# Fitting a small helical binder to a DUF3291 protein

How can a small protein grip a surface where oily side chains sit among charged ones? This site on a bacterial DUF3291 domain-containing protein mixes aromatic rings and leucines with arginines and glutamates, and covering a charge without offering it a partner is costly. All structures and binding outcomes here are computed predictions, not measurements.

Target sequence: MTGFHLAQVNVGRLVAPRDSPRVADFVGQLDELNALADRSPGFVWRLVDDGTVDAEAAAVHPRVADERFLINASVWESAEALWEYTYRSDHLRVLSRRREWFERPDGPHQAMWWVPAGHRPSVTEVMDRLARIRDHGPGPDAFTFRDRHPAPVPPRLRPRPRSRTERVRRLVR

Starting binder: DEDDEELIEEIEEKLEEFENNEDKTLEDLFDFLDELVWRVPDKNEEYDKLLQRFMKVLYKVFKKEEKEEKEEEEKKEKE

In silico complex, binder last:
């Protein structure tokens, strides 16, 4: 497989702990939102929250250990596929109520980037991409729908040089 | 509620500017979306209708840009 897929991350900090009534309406919708993504045209993969903290990611990105900090990450076949899930689907109700459940971001909270088909981003990778936008602004390696960038040209397959260790005929006996 | 009515009226006026102005970019539209999501405190039926109307504009601009990109790619391939 030689193509590219579009990875995305969206982060937010809940206004209260996940078990608080203040965010219960949002938390109660997570299974439905994930199921919607799973059946959306062009969906490839999503990061599953299993309730554990990724310690390696947290060592580099301390917000990962924050219990109110949520990471939504997924991979899509195209920008259109991601758009159709994000903005035309029924989850506009979540968007319209986002202020009720999340603190207003104080920096970049969304990022997109192209990955080789089959690649599954780690928590560290998605947080690194957000950091790139924060530190350098959007560009080809981390962007948003505000200013999209095309998929990279796939690397050409380079012929492997023949090994110079090939079998030189040795005198046997 | 008078403050809410003024805010809704301000939002509708800006939305009409987007609907009538083909020079606006996705960046302009997403800046406005951020105002809708974070500035408006008491969401209601009027807000929901304005949000839906804005999302139609946003989608139209997205599809226009996507079509232009595909047409440019096709021209390059034919050359």
């Amino acid at each position: 497989m030689t193509g590219f897929h579009l990875a995305q991350v969206n982060v937010g900090r809940l206004v209260a702990p996940r078990d608080s009534p203040r965010v219960a309406d949002f938390v109660g919708q997570l299974d439905e939102l994930n199921a919607l993504a799973d059946r959306s045209p062009g969906f490839v993969w999503r990061l599953v929250d299993d309730g554990t903290v990724d310690a390696e990611a947290a060592a580099v990105h301390p917000r990962v250990a924050d219990e109110r900090f949520l990471i939504n990450a997924s991979v899509w076949e195209s920008a259109e596929a991601l758009w159709e899930y994000t903005y035309r689907s029924d989850h506009l109700r979540v968007l319209s109520r986002r202020r009720e459940w999340f603190e207003r971001p104080d920096g970049p909270h969304q990022a997109m980037w192209w990955v080789p088909a089959g690649h599954r981003p780690s928590v560290t990778e998605v947080m690194d991409r957000l950091a790139r936008i924060r530190d350098h602004g959007p560009g080809p390696d981390a962007f948003t729908f505000r200013d999209r960038h095309p998929a990279p040209v796939p690397p050409r397959l380079r012929p492997r040089p023949r090994s110079r260790t090939e079998r030189v005929r040795r005198l046997v006996r | 509620d008078e403050d809410d009515e003024e805010l809704i009226e301000e939002i509708e006026e800006k939305l009409e500017e987007f609907e009538n102005n083909e020079d606006k970019t996705l960046e302009d539209l997403f800046d406005f979306l951020d105002e809708l999501v974070w500035r408006v405190p008491d969401k209601n039926e009027e807000y929901d209708k304005l949000l839906q109307r804005f999302m139609k504009v946003l989608y139209k601009v997205f599809k226009k840009e996507e079509k232009e990109e595909k047409e440019e790619e096709e021209k390059k391939e034919k050359e």

Mutations are always in the 79-residue binder, and every residue numbered 80 or above is the target's. The starting binder serves as the first lead.

## 1. Leu51Phe

Leu51, in the binder's third helix, rests against target Ser96. What does Leu51Phe do?

It gives a predicted gain, and this design becomes the current lead. Phe51 keeps Ser96 and also reaches Leu92, so the larger ring probably covers more nonpolar surface. Elsewhere, binder Glu27 and Lys43 gain backbone hydrogen bonds to Arg146 and Arg97, while Tyr59 loses its hydrogen bond to Glu84.

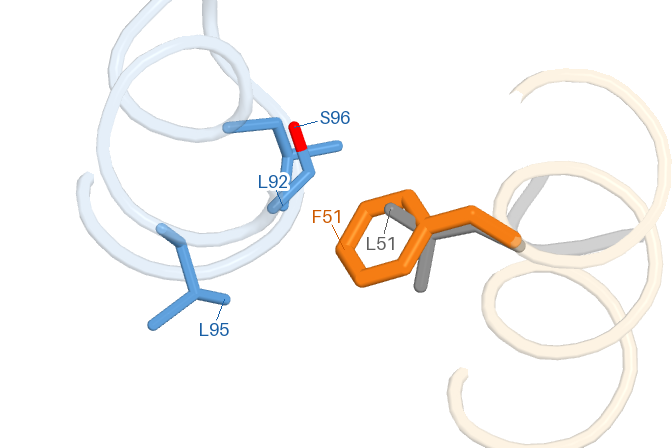
Leu51Phe, with the old side chain gray, the new one orange, and target Leu92, Leu95 and Ser96 blue. Throughout, dashed lines are the polar contacts of just the one model drawn; only those that persist from model to model count as bonds in the text.

## 2. Glu27Leu/Lys43Leu/Leu58Val

Glu27 and Lys43 make those backbone bonds, Lys43 also leans on Arg97, and Leu58 touches target Trp83. How does Glu27Leu/Lys43Leu/Leu58Val fare?

The predicted loss is large, and the current lead stands. The binder can no longer be placed reliably on the target, so there are no contacts to show which mutation is responsible.

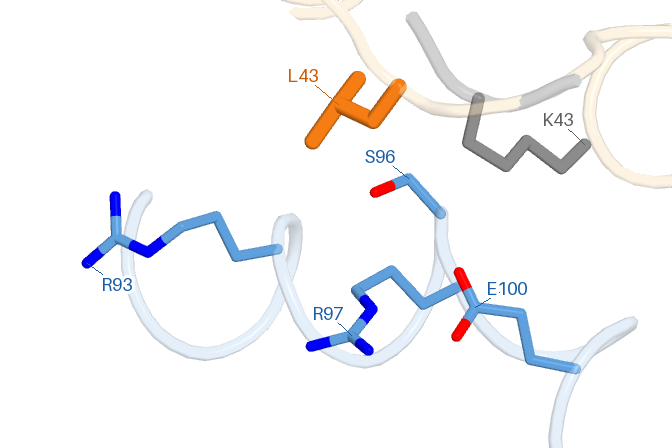
Lys43Leu with target Arg93, Ser96, Arg97 and Glu100.

## 3. Tyr59Thr

Tyr59 lies against target Trp83 and Arg88. Does removing its ring with Tyr59Thr matter?

Predicted binding hardly moves, and tyrosine stays. Thr59 keeps only Arg88, while binder Lys63 gains a salt bridge to Glu84 that may offset the lost packing.

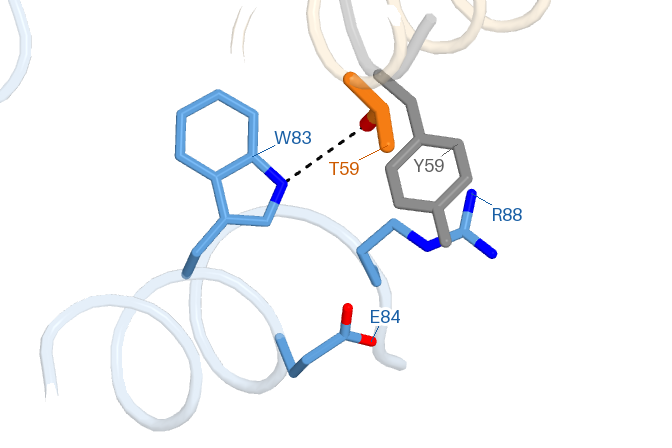
Tyr59Thr with target Trp83, Glu84 and Arg88.

## 4. Glu74Ser

Glu74, late in the third helix, has no lasting contact with the target. What follows from Glu74Ser?

The prediction is essentially unchanged, and the mutation is not kept. Serine finds no partner either, probably because this position lies outside the interface.

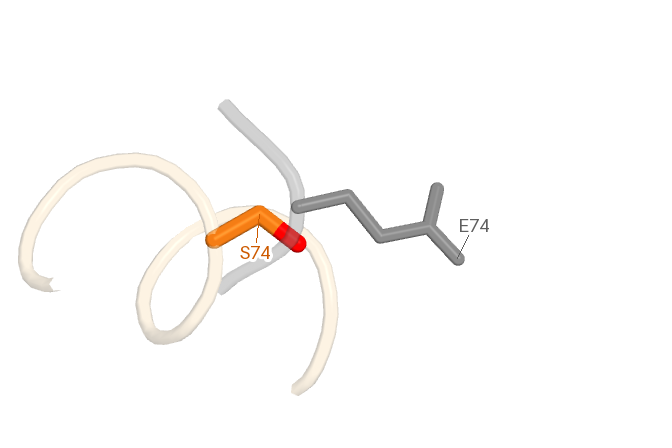
Glu74Ser, with the old binder laid onto the new pose and no target residue near enough to draw.

## 5. Leu33Arg/Arg39His/Glu66Gly

In the second helix, Leu33 grazes target Tyr87 and Arg39 makes a backbone hydrogen bond to Arg99. In the third, Glu66 sits against the like-charged Glu80. What comes of Leu33Arg/Arg39His/Glu66Gly?

A large predicted loss rules this design out. The new contacts are faint: Arg33 with Leu95 and Gln110, His39 with Arg104, and Gly66 with Glu80 and Arg148. Binder Phe30 loses Tyr87, and Trp38 loses its backbone bond to Arg99. A charge beside a nonpolar patch could be to blame, as could a helix-loosening glycine.

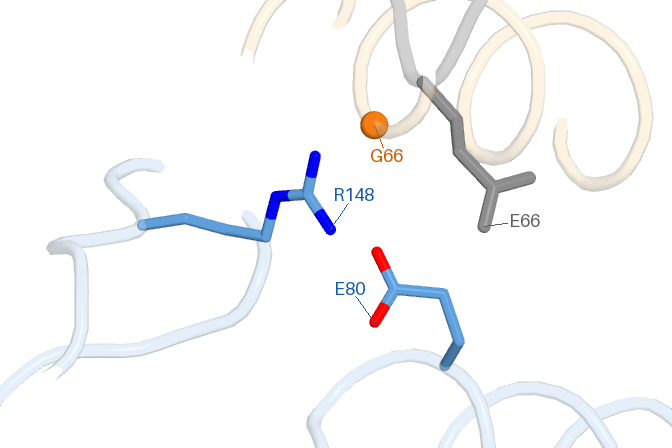
Glu66Gly with target Glu80 and Arg148.

## 6. Arg39Asp/Leu58Met/Glu73Val

Arg39 has its backbone bond to target Arg99, Leu58 touches Trp83, and Glu73 has no steady partner. Where does Arg39Asp/Leu58Met/Glu73Val leave the design?

The result is a predicted gain, and all three mutations join the current lead. Asp39 forms a salt bridge with Arg104, Met58 stays on Trp83, and Val73 meets Pro150. Binder Leu26 also reaches Trp83, and Tyr59 regains its bond to Glu84. An acid plausibly suits this arginine-rich stretch, and valine the proline ring, but their contributions cannot be separated.

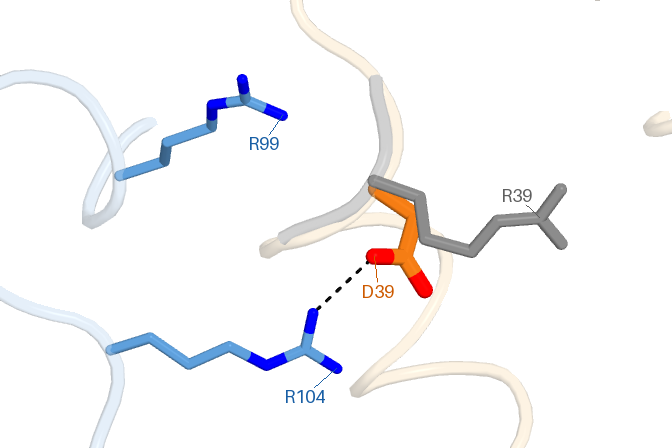
Arg39Asp with target Arg99 and Arg104.

## 7. Tyr59Thr

Tyr59 now bonds to target Glu84 as well as touching Trp83 and Arg88. What does Tyr59Thr do in this setting?

Neither gain nor loss is predicted, so the current lead remains. Thr59 touches Trp83 and Arg88 and hydrogen-bonds to Trp83, perhaps trading one polar contact for another.

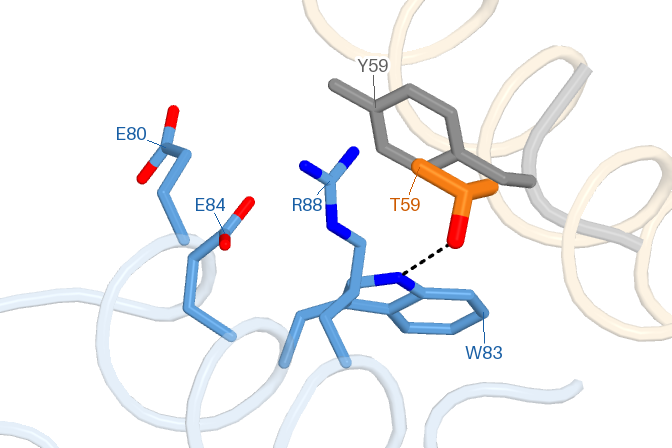
Tyr59Thr with target Glu80, Trp83, Glu84 and Arg88.

## 8. Leu26Ala/Phe30Leu/Met55Leu

From the second helix, Leu26 touches target Trp83, and Phe30 spans Trp83, Tyr87, Phe145 and Arg146. From the third, Met55 covers Tyr87 and Leu92. What is the effect of Leu26Ala/Phe30Leu/Met55Leu?

This design suffers a large predicted loss and is dropped. Ala26 has no steady contact, Leu30 keeps only Phe145 and Arg146, and Leu55 only Leu92. Binder Met58 also slips from Trp83 to Tyr87. Together, the shorter side chains seem to leave the target's aromatic rings poorly covered.

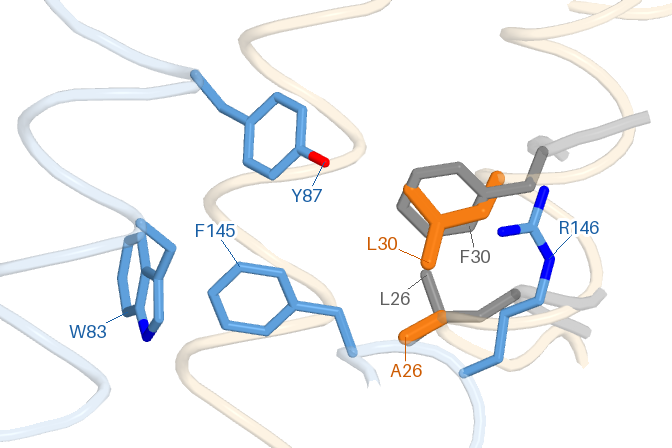
Phe30Leu and Leu26Ala with target Trp83, Tyr87, Phe145 and Arg146.

## 9. Glu27Ala/Leu33Phe/Glu69Met

Glu27 only brushes target Arg146, as Leu33 does Tyr87. Glu69, in the third helix, forms a salt bridge with Arg148 and touches Pro150. How does Glu27Ala/Leu33Phe/Glu69Met compare?

A predicted gain makes it the current lead. Ala27 settles against Arg146 with a backbone hydrogen bond, Phe33 spans Tyr87 and Leu95, and Met69 lies on His149 and Pro150. Binder Glu65 and Glu66 take over the pairing with Arg148. The set probably works by adding packing while leaving that charge partnered.

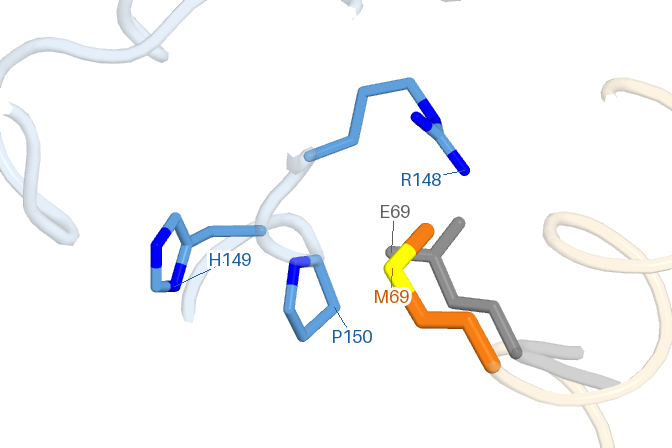
Glu69Met with target Arg148, His149 and Pro150.

## 10. Tyr59Thr/Glu77Asp/Glu79Asn

Tyr59 contacts target Trp83, Glu84 and Arg88. At the binder's tail, Glu77 skims Val153 and Arg156, and Glu79 has no steady partner. What happens with Tyr59Thr/Glu77Asp/Glu79Asn?

Predicted binding stays about level, and none is adopted. Thr59 again bonds to Trp83 and touches Arg88. Neither new tail residue holds a contact, suggesting that the tip contributes little.

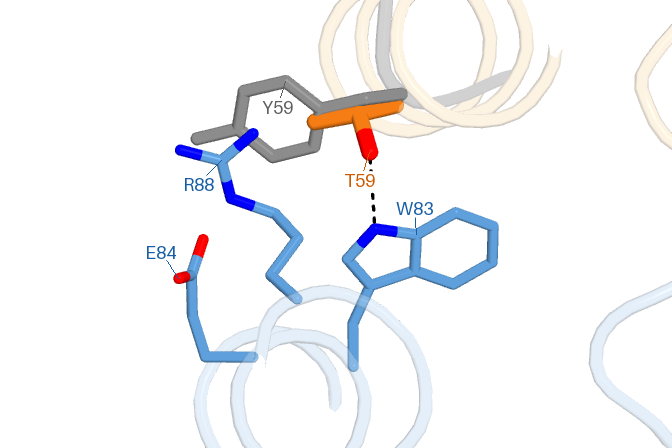
Tyr59Thr beside target Trp83, Glu84 and Arg88.

## 11. Asp42Ser/Tyr59Thr/Glu74Ser

Asp42, in a binder loop, and Glu74 lack steady contacts, while Tyr59 has the same target neighbours as before. Does Asp42Ser/Tyr59Thr/Glu74Ser shift the balance?

The prediction is a near tie, leaving the current lead in place. The serines stay off the target, and Thr59 appears to stand in for tyrosine against Trp83 and Arg88.

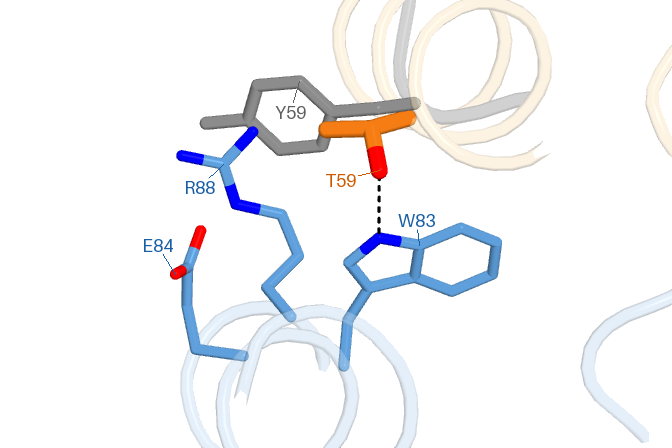
Tyr59Thr near target Trp83, Glu84 and Arg88.

## 12. Tyr59Thr

With Tyr59 still against target Trp83 and Arg88 and bonded to Glu84, what does Tyr59Thr alone do to the current lead?

It is neutral in the prediction and is not carried forward. Thr59 keeps both packing partners and bonds to Trp83, though binder Phe33 loses Leu95. The tyrosine ring appears dispensable.

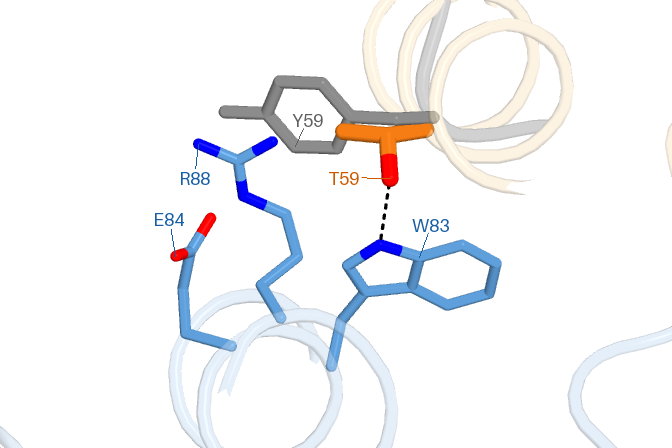
Tyr59Thr and target Trp83, Glu84 and Arg88.

## 13. Leu26Phe/Phe51Trp/Phe62Met

Leu26 touches target Trp83, and Phe51 touches Leu92 and Ser96. Phe62, in the third helix, nestles among target Ala79, Glu80, Trp83, Phe145 and Arg148. What does Leu26Phe/Phe51Trp/Phe62Met bring?

It brings a large predicted loss and is set aside. Phe26 spreads over Trp83, Phe145, Arg146 and Arg148, Trp51 keeps only Leu92, and Met62 retains the old neighbours. Arg146 loses its backbone bond with binder Ala27 and its salt bridge with Asp34. The bigger rings may crowd the interface, but the contacts do not single out a cause.

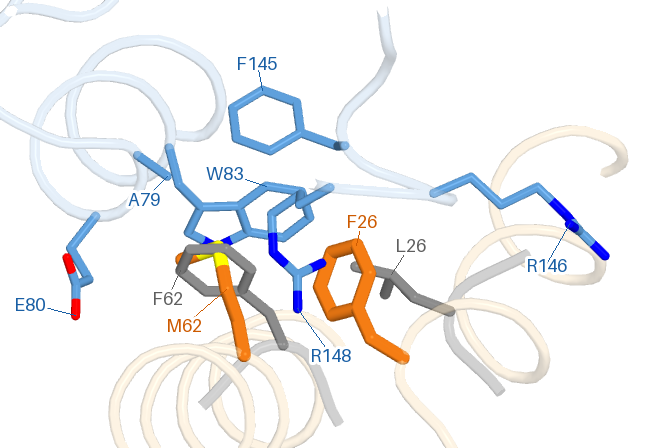
Phe62Met and Leu26Phe with target Ala79, Glu80, Trp83, Phe145, Arg146 and Arg148.

## 14. Glu2Lys/Asp3Lys/Glu77Asp

Glu2 and Asp3, in the first helix, make no steady target contact, and Glu77 grazes Val153 and Arg156. How does Glu2Lys/Asp3Lys/Glu77Asp perform?

Little changes in predicted binding, so the current lead holds. The lysines find no partner. Asp77 forms a salt bridge with Arg156, perhaps too exposed to water to add much.

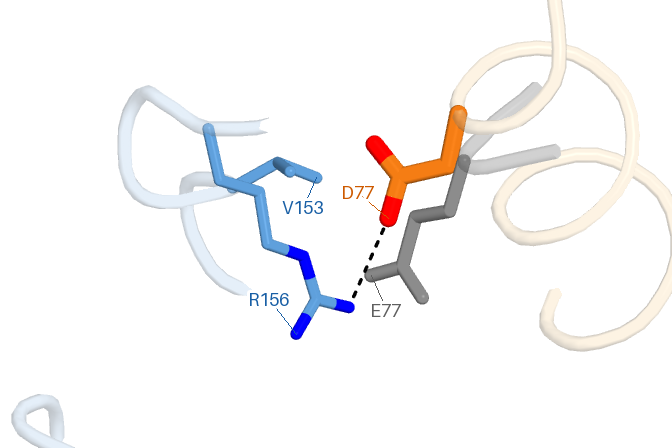
Glu77Asp with target Val153 and Arg156.

## 15. Phe51Gln/Phe62Met/Glu66Leu

Phe51 covers target Leu92 and Ser96, Phe62 sits in the cluster around Trp83 and Phe145, and Glu66 pairs with Arg148 close to Glu80. What results from Phe51Gln/Phe62Met/Glu66Leu?

The design is rejected with a large predicted loss. The binder shifts: Gln51 loses contact, Met62 lies on Trp83 and Tyr87, and Leu66 meets Glu80, Trp83 and Glu84. Removing both rings and the acid together may cost the helix its seating.

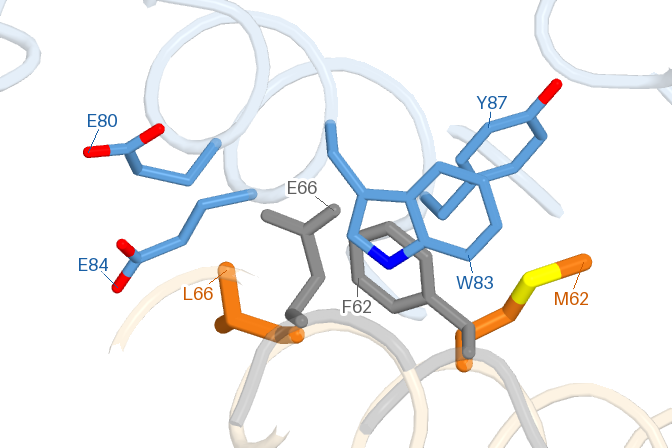
Phe62Met and Glu66Leu with target Glu80, Trp83, Glu84 and Tyr87, the old binder laid onto the new pose.

## 16. Ala27Asp/Phe30Asp/Pro41Trp

Ala27 rests on target Arg146, Phe30 spans Trp83, Tyr87, Phe145 and Arg146, and binder loop residue Pro41 brushes Arg99. How does Ala27Asp/Phe30Asp/Pro41Trp turn out?

The prediction shows a large loss, and the mutations are discarded. In a shifted pose, Asp27 lies near the like-charged Asp147, Asp30 scarcely reaches Arg146, and Trp41 has no steady partner. Lost aromatic packing and charge repulsion are both likely contributors.

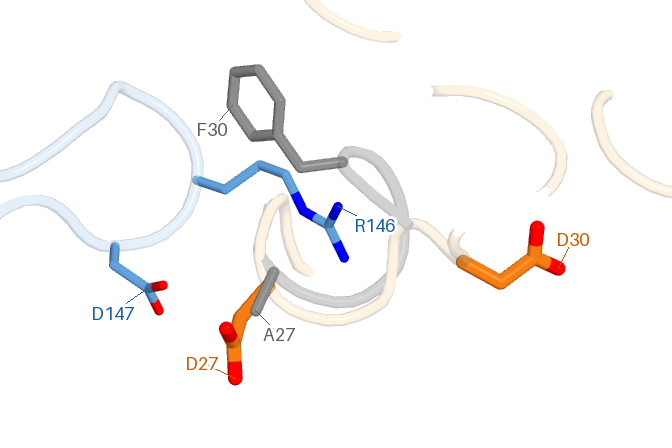
Phe30Asp and Ala27Asp with target Arg146 and Asp147, the old binder laid onto the new pose.

## What the predictions favor

Design 9 is the best overall, with a confidently modelled interface and a large predicted gain over the start. It carries Glu27Ala/Leu33Phe/Arg39Asp/Leu51Phe/Leu58Met/Glu69Met/Glu73Val.

Final binder: DEDDEELIEEIEEKLEEFENNEDKTLADLFDFFDELVWDVPDKNEEYDKLFQRFMKVMYKVFKKEEKEMKEEVEKKEKE

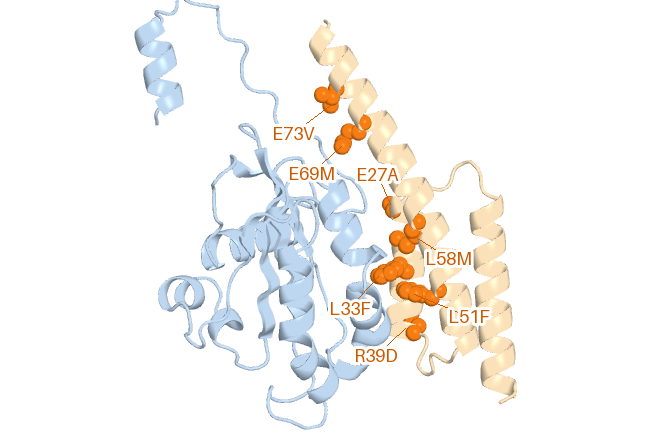
The final complex, with the target pale blue, the binder pale orange, and side chains that differ from the start as orange spheres.

The predictions favor a well-fitted nonpolar cover over target Trp83, Tyr87, Leu92 and Phe145: phenylalanines at binder positions 30, 33, 51 and 62, supported by Leu26, Met55 and Met58. Only Phe51 shows a gain in isolation; the other preferences are inferred from contacts and grouped mutations. On one flank, binder Trp38, never mutated, lies along the target from Arg98 to Pro105. On the other, Met69 and Val73 cover Pro150.

Around this core, the favored design answers the target's arginines with acids: Asp31 and Asp34 for Arg146, Asp39 for Arg104, Asp48 for Arg97, and Glu65 and Glu66 for Arg148. Small Ala27 fits against Arg146, position 59 accepts tyrosine or threonine, and the changes tried at the binder's tips matter little. The predictions argue against combinations that shrink the core side chains, enlarge positions 26 and 51 further, or put a charge at 30 or 33.